# Designing a minibinder against an Owenweeksia acetyltransferase domain

The target is an N-acetyltransferase domain-containing protein from Owenweeksia hongkongensis, possibly a single domain of it. Its binding site combines a short strand, a loop flanked by helical residues, and a helix near the C-terminus.

Target sequence: MEFTLNDSHENGLDKFELKQGNKTAAVVKYRKDESTLTVEHTEVMPDFRGTPAGRTIVEKVKSYTDENKLNLKSECSYFSHQLDKISST

Starting minibinder, 88 residues: GEEEKAILEDAVDFFKDSEAFKDFVRTLYNNPNISDASLRAAFQRLLEREKPKGDEALVLSNAHGVLMRAKGEERKELIRFLYRKVFQ

In silico complex, binder last:
Amino acid sequence: MEFTLNDSHENGLDKFELKQGNKTAAVVKYRKDESTLTVEHTEVMPDFRGTPAGRTIVEKVKSYTDENKLNLKSECSYFSHQLDKISST
Amino acid sequence: GEEEKAILEDAVDFFKDSEAFKDFVRTLYNNPNISDASLRAAFQRLLEREKPKGDEALVLSNAHGVLMRAKGEERKELIRFLYRKVFQ
């Protein structure tokens, strides 16, 4: 099953949602200005723990920032760890 | 497979120096036919000792998910892999 990334702004909350069909597999909460997207929190939904969902949302957020020419920063150690692994390979 | 091993390696990267995590891994290695119920109990004991917060809890829950999803020989292989990464 393929994952897709949605950018959501519901209730004043900026977040990416990793979707598999209608299910949400993972969430990244962020804040953004004109130049920089800063990841604040990463969560993997219970039904998707032990799957690639956590790595996948990090990969897709990285791709999003590249495509939109945003600097990517992280205050979330899980996100930073996954990002370092992506960058080192 | 390789995706499951990568998730387990995340847990090793965060917790290789944790005595609670090492004890959890030893428990699995010494009982590779561990039941789902006993695996949950061992993981609960790990959480009670480690008291992980935020990202640490995410990393451990992902590793637990890998082990719970794996059955039979796959679970045994992943337990052996985890043991080698922690103790070798």

The binder approaches with helices 1 and 4. Each variant applies several script-chosen edits to the baseline, meaning the best design so far. All structures and outcomes here are computational predictions, not experimental measurements.

## Helix 4 and its neighbors on helix 1

Variant 1 combines p.Lys51Gly, p.Ser61Asp and p.Val66Ala, and it ranks better. On helix 4, Ser61 only grazes target Arg49, whereas Asp61 packs against it and forms a salt bridge. Ala66 largely gives up valine's contact with target Gly50, and loop position 51 has no steady target contact either way. The new charge pair plausibly outweighs the losses, which include hydrogen bonds from binder Asp55. This becomes the baseline.

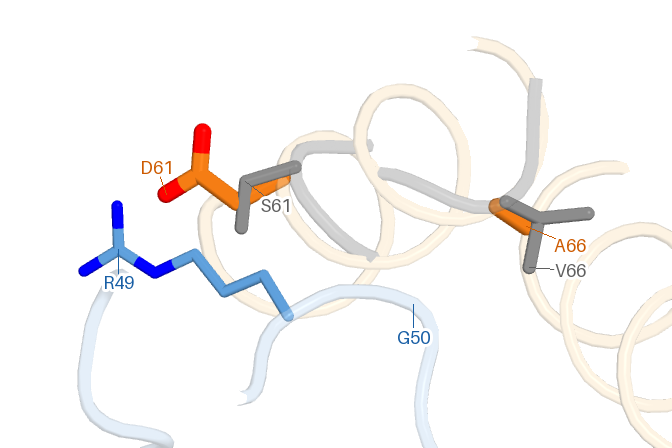
p.Ser61Asp and p.Val66Ala near target Arg49 and Gly50, with old side chains in gray, new ones in orange and target residues in blue. These views use one predicted model apiece and draw its polar contacts as dashes; the discussion ignores those that don't recur across predictions.

Variant 2, with p.Glu3Asp, p.Glu4Ser and p.Leu58Met, is predicted to be harmless but no improvement. Asp3 still rests on target Pro52, and Ser4 drops a marginal contact. Met58 keeps leucine's packing on target Val44 and Tyr78 while trading Thr42 for Glu43, so a flexible hydrophobic chain seems acceptable here. The baseline stays.

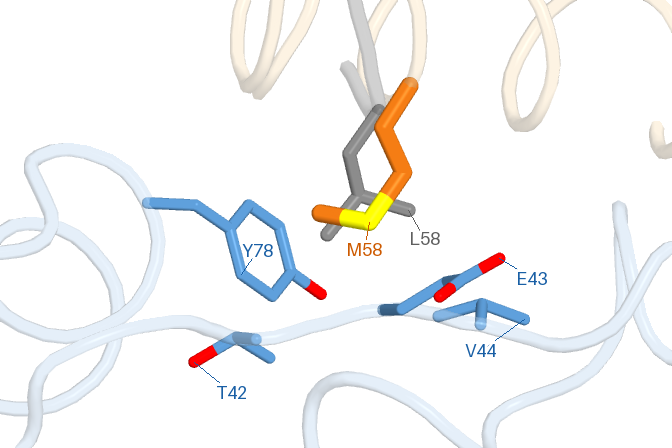
p.Leu58Met beside target Thr42, Glu43, Val44 and Tyr78.

Variant 3 carries p.Glu3Asp, p.Asp10Arg, p.Phe14Tyr and p.Asp61Glu, and is predicted to bind far worse. No reliable pose emerges, so only the old contacts offer clues. Binder Asp10 hydrogen-bonds to target His81 and Gln82 and pairs with Lys85, which an arginine could repel. Tyrosine also adds a hydroxyl where Phe14 packs on target Ser77 and His81.

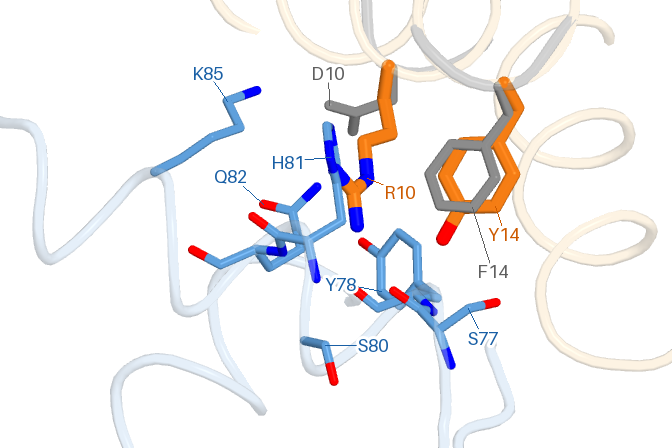
p.Asp10Arg and p.Phe14Tyr overlaid on the baseline pose, near target Ser77, His81, Gln82 and Lys85.

In variant 4, p.Glu3Asp, p.Asp13Asn, p.Leu58Phe and p.Asn62Ile together rank much worse. Asn13 preserves the contacts with target His81, and Asp3 gains a salt bridge to target Arg55. However, Phe58 loses target Val44. Ile62 picks up that packing, but its side chain cannot hydrogen-bond to the target Gly50 backbone as asparagine does, leaving just a backbone-to-backbone bond. Either helix 4 edit could be costly.

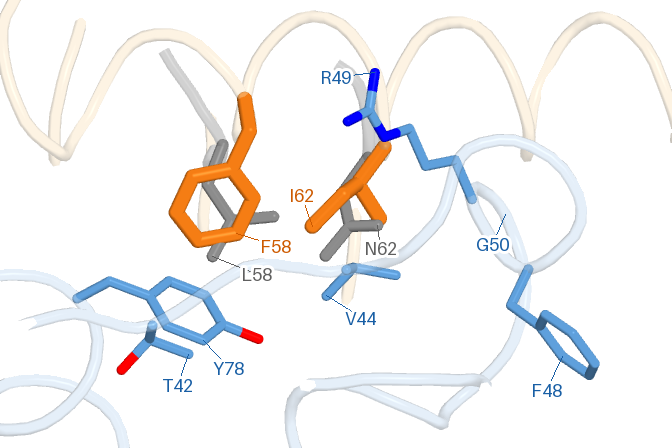
p.Asn62Ile and p.Leu58Phe among target Thr42, Val44, Arg49, Gly50 and Tyr78.

Variant 5 tries p.Ile7Phe, p.Asp10Asn, p.Asp55Val and p.Leu58Tyr. It is far inferior by the score, and its placement is uncertain. Aromatic rings may crowd the spaces where Ile7 meets target Gly50 and Thr51 and where Leu58 meets the target strand. Both aspartate edits also remove a charge.

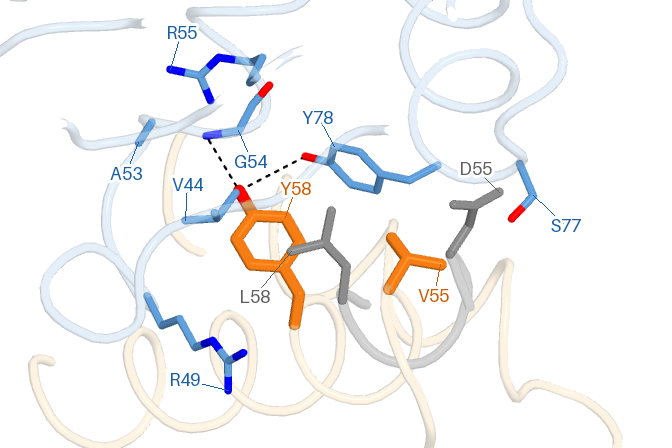
p.Leu58Tyr and p.Asp55Val with target Val44, Arg49, Ser77 and Tyr78.

The edits of variant 6, p.Glu3Val, p.Ile7Val, p.Phe14Arg and p.Asp61Leu, are predicted to be very harmful as a set. The complex cannot be modelled with confidence. Val7 offers less surface to the target loop, Arg14 puts a charge in an aromatic packing position, and Leu61 cannot form a salt bridge with target Arg49.

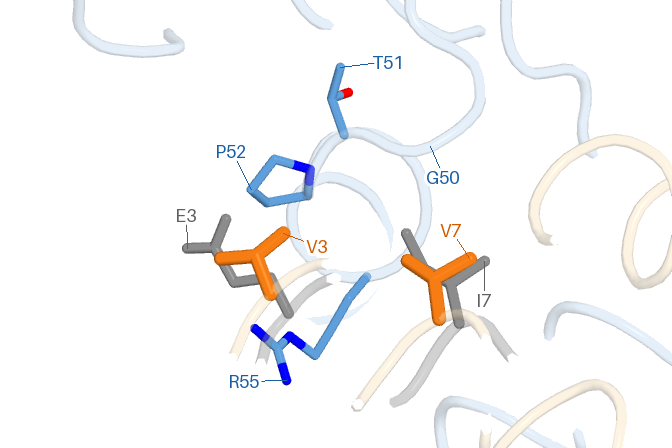
p.Glu3Val and p.Ile7Val facing target Gly50, Thr51, Pro52 and Arg55.

## The two ends of helix 4

Variant 7 brings p.Asp13Thr, p.Asp55Leu and p.Arg69Glu, and ranks far worse, with no dependable pose. In the baseline, Asp13 hydrogen-bonds to target His81, Asp55 sits against target Cys76 and Ser77, and Arg69 lies on target Gly50 and Thr51. Leucine may be too bulky at 55, and glutamate reverses the charge at 69.

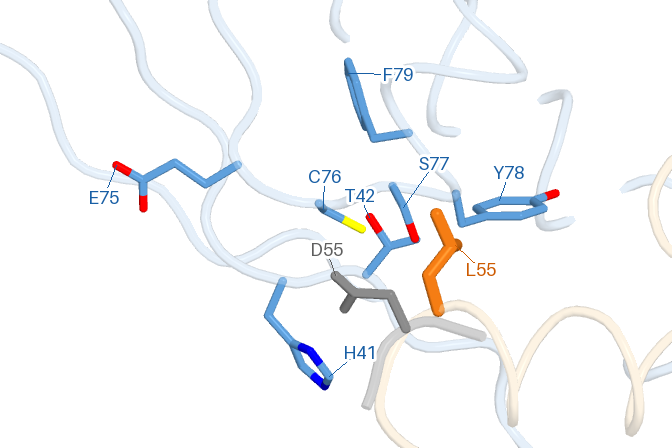
p.Asp55Leu overlaid on the baseline pose, near target His41, Cys76, Ser77 and Tyr78.

With p.Asp10Asn, p.Glu56Leu and p.Arg69Gln, variant 8 is predicted to bind much worse. Again the binder finds no convincing position. Glu56 only skims target Ser77, so the likelier culprits are the lost charge opposite target Lys85 and the shorter reach at position 69.

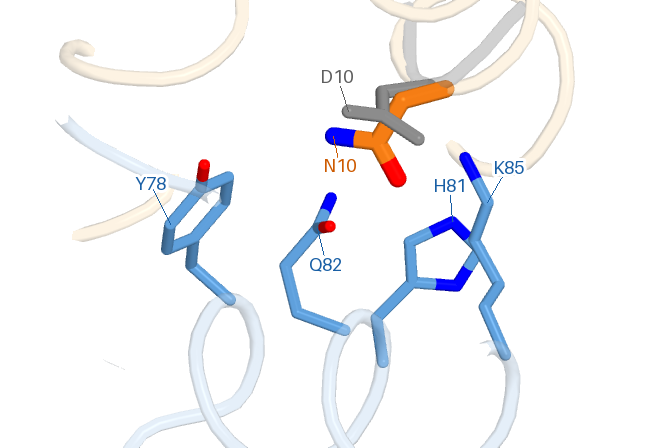
p.Asp10Asn overlaid on the baseline pose, beside target Tyr78, His81, Gln82 and Lys85.

## The start of helix 1 and the outer surface

Variant 9 groups p.Glu3Ala, p.Glu4Gln and p.Ala6Glu, which together are predicted to be helpful. Ala3 mostly withdraws from target Pro52, but Gln4 turns a glancing contact into a hydrogen bond with the target Gly50 backbone. Glu6 forms a salt bridge with target Arg55, where alanine merely brushed target Lys85. Both new polar contacts may contribute, and all three edits enter the baseline.

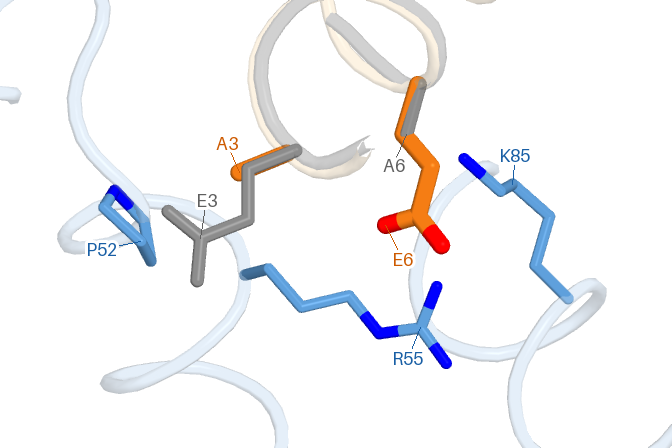
p.Ala6Glu and p.Glu3Ala near target Pro52, Arg55 and Lys85.

Variant 10, made of p.Lys5Arg, p.Tyr29Lys and p.Val86Ala, ranks about level. These positions, on helices 1, 2 and 5, make no lasting target contact before or after, which fits the neutral result. The baseline is unchanged.

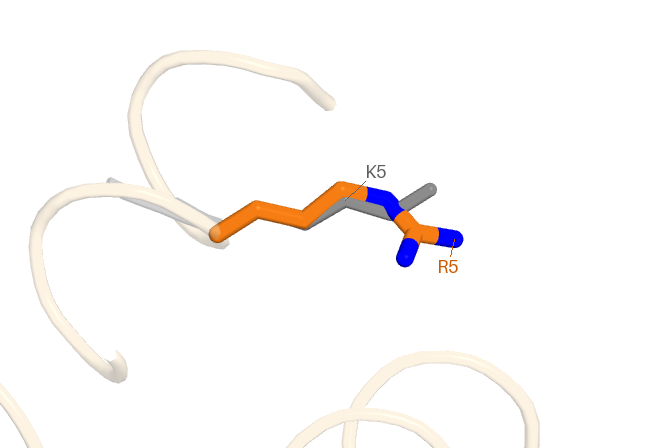
p.Lys5Arg, with no target residue close enough to draw.

## Position 55 and the surrounding contacts

Variant 11 introduces p.Glu6Gln, p.Asp55Asn, p.Asp61Glu and p.Asn62Phe, and is greatly inferior by the score. Neutral Gln6 loses the salt bridge to target Arg55, and Asn55 loses the hydrogen bond that Asp55 makes to target His41 in this baseline. Glu61 keeps its salt bridge to target Arg49 but not its packing. Phe62 swaps the hydrogen bond to target Gly50 for packing on Val44, Arg49 and Tyr78, apparently displacing binder Leu58 from target Val44.

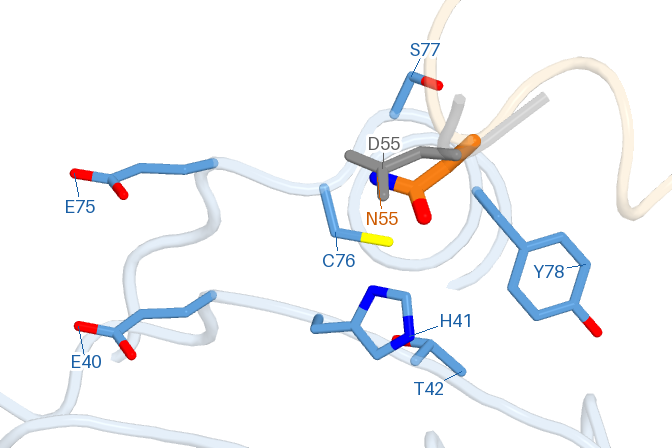
p.Asp55Asn near target His41, Cys76, Ser77 and Tyr78.

Variant 12 applies p.Glu6Asp, p.Asp13Glu, p.Asp55Ala and p.Asp61Tyr, and is predicted to bind better. Asp6 now pairs with both target Arg55 and Lys85. Ala55 leaves target His41 and Cys76 to pack on Ser77 and Tyr78, while binder Leu58 adds target Glu43 and binder Val59 regains target Tyr78. The small side chain may let helix 4 seat more snugly.

Glu13 and Tyr61 keep their packing on target His81 and Arg49, respectively, but give up a hydrogen bond and a salt bridge. Those two interactions therefore look dispensable. The whole set is carried forward as the baseline.

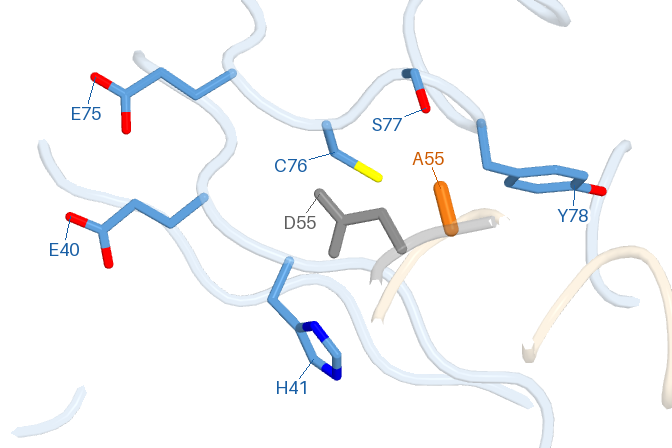
p.Asp55Ala near target His41, Cys76, Ser77 and Tyr78.

Variant 13 has p.Asp6Asn, p.Asp10Thr and p.Asn62Ala. It ranks far worse and yields no trustworthy pose. The edits remove both acids that pair with target Lys85, along with the amide that bonds to target Gly50, probably weakening both helices' hold at once.

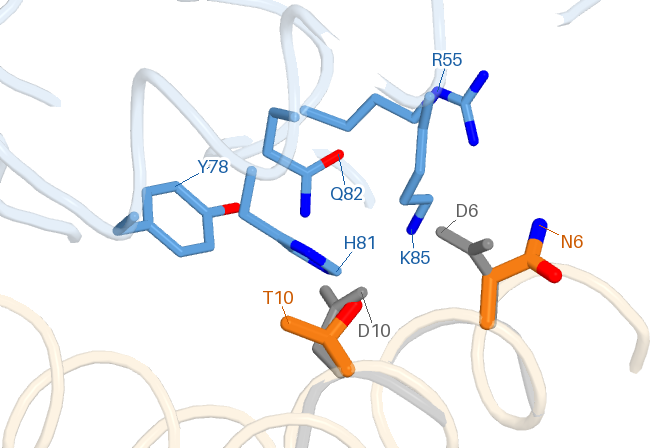
p.Asp10Thr and p.Asp6Asn overlaid on the baseline pose, near target Arg55, His81, Gln82 and Lys85.

For variant 14, p.Leu58Trp, p.Tyr61Gln and p.Arg69Lys are jointly predicted to be very harmful. Trp58 retains leucine's partners and adds a hydrogen bond to the target Thr42 backbone, and Gln61 still packs on target Arg49. Yet binder Ala55 loses its packing and binder Gln4 its hydrogen bond, perhaps because the large ring shifts the binder. Lys69 also drops arginine's bonds to the backbone of target Asp47 and Arg49, suggesting that positive charge alone is not enough.

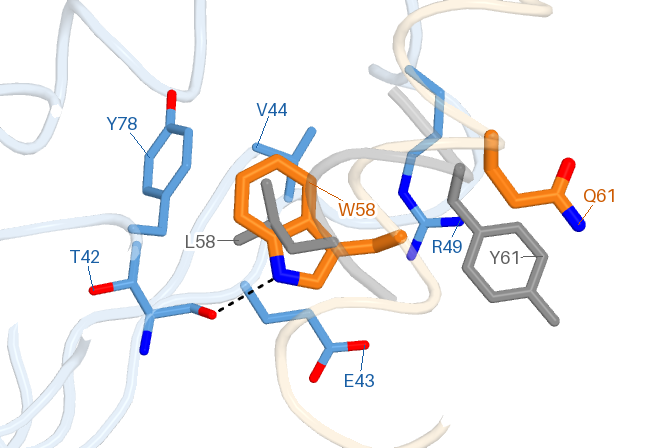
p.Leu58Trp and p.Tyr61Gln with target Thr42, Glu43, Val44, Arg49 and Tyr78.

## Helix 1 at target Arg55, His81 and Lys85

Variant 15 combines p.Asp6Glu, p.Asp10Glu, p.Phe14Asp and p.Gly65Arg, and is predicted to bind far worse. Its pose is unresolved. Longer acids may miss the geometry the aspartates achieve, Asp14 removes the ring lying on target His81, and Arg65 adds bulk and positive charge beside target Arg49.

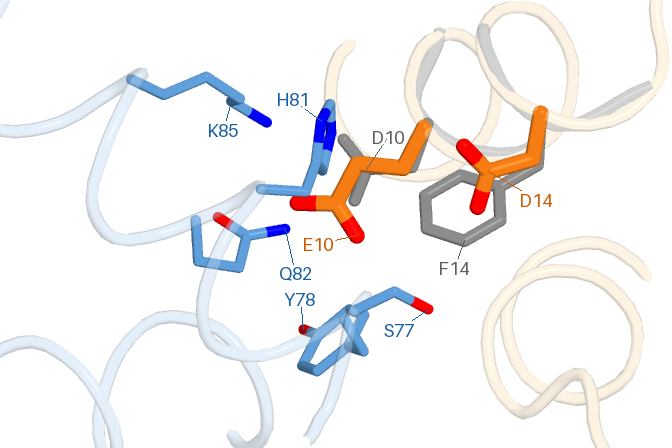
p.Asp10Glu and p.Phe14Asp overlaid on the baseline pose, near target Ser77, His81, Gln82 and Lys85.

Variant 16 restores earlier residues through p.Gln4Glu, p.Asp6Glu and p.Ala55Asp, and ranks much worse. Glu4 loses the hydrogen bond to target Gly50, and Glu6 pairs with target Arg55 but not Lys85. Asp55 returns to target His41 and Cys76, giving up alanine's packing on Ser77 and Tyr78. This supports the three replaced residues as a group, without separating them.

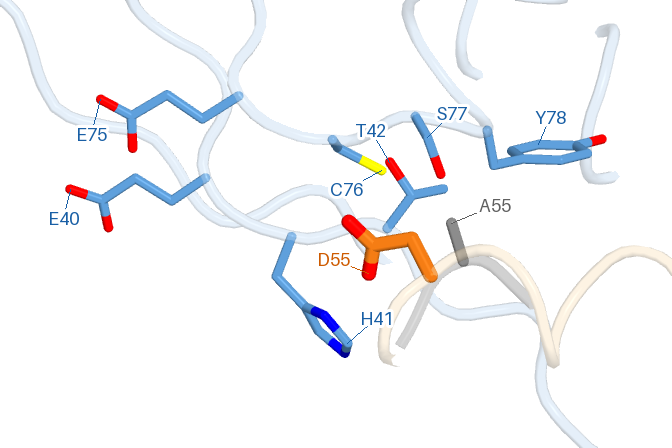
p.Ala55Asp near target His41, Cys76, Ser77 and Tyr78.

Variant 17, with p.Asp6Glu, p.Phe14Met, p.Tyr61Glu and p.Gly65Gln, is far inferior by the score. Met14 has no steady target contact, and Glu6 again misses target Lys85, although binder Glu13 now pairs with it. Glu61 and Gln65 both pack on target Arg49. That apparently does not offset the lost ring and binder Leu58's reduced contact with the target strand.

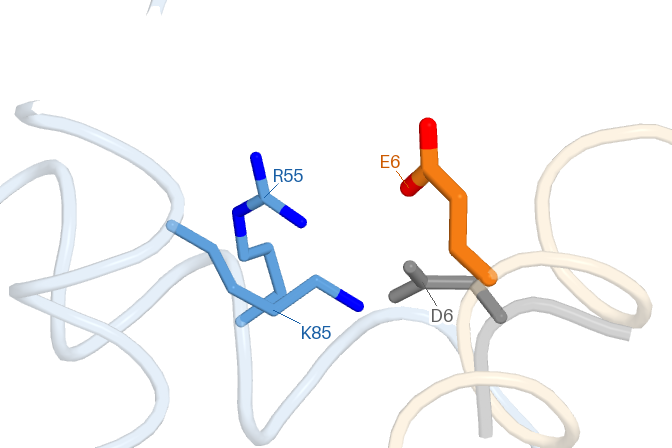
p.Asp6Glu beside target Arg55 and Lys85.

Variant 18 makes p.Asp6Glu, p.Ala55Asp, p.Ala57Leu and p.His64Tyr, and ranks worse. Positions 57 and 64 stay clear of the target. Glu6 and Asp55 revert as in variant 16, and binder Gln4 loses its hydrogen bond. The contacts do not clearly explain why this drop is smaller.

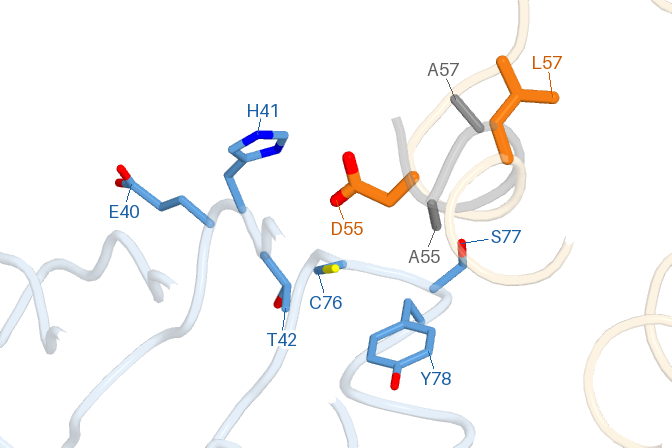
p.Ala55Asp and p.Ala57Leu near target His41, Cys76, Ser77 and Tyr78.

## What this target wants from a binder

The best design is variant 12, which also inherits from variants 1 and 9. It ranks far better than the start, and its interface is predicted with confidence.

Final sequence: GEAQKDILEDAVEFFKDSEAFKDFVRTLYNNPNISDASLRAAFQRLLEREGPKGAEALVLYNAHGALMRAKGEERKELIRFLYRKVFQ

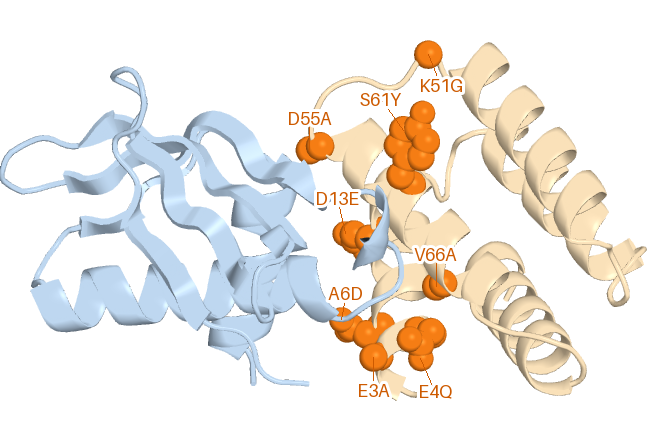
The final complex, with the target in pale blue, the binder in pale orange and side chains that differ from the start as orange spheres.

Because edits always come in groups, every single-position preference is an inference. On helix 1, the predictions favor short acids at 6 and 10, facing target Arg55, His81, Gln82 and Lys85. They also favor Phe14 against target Ser77 and His81, with Ile7 and Gln4 at the target's Gly50 loop. Every variant that replaces Asp10 or Phe14 ranks far worse.

On helix 4, they favor a small alanine at 55 and leucine, or possibly methionine, at 58, between the target strand and Tyr78, which binder Val59 also contacts. Position 61 takes aspartate or tyrosine against target Arg49. Asn62 and Arg69 supply hydrogen bonds to the target loop's backbone.

The predictions argue against aromatic rings at 58, larger hydrophobic residues at 55, hydrophobic replacements for Asn62, substitutes for Arg69, and removing the acids opposite target Lys85.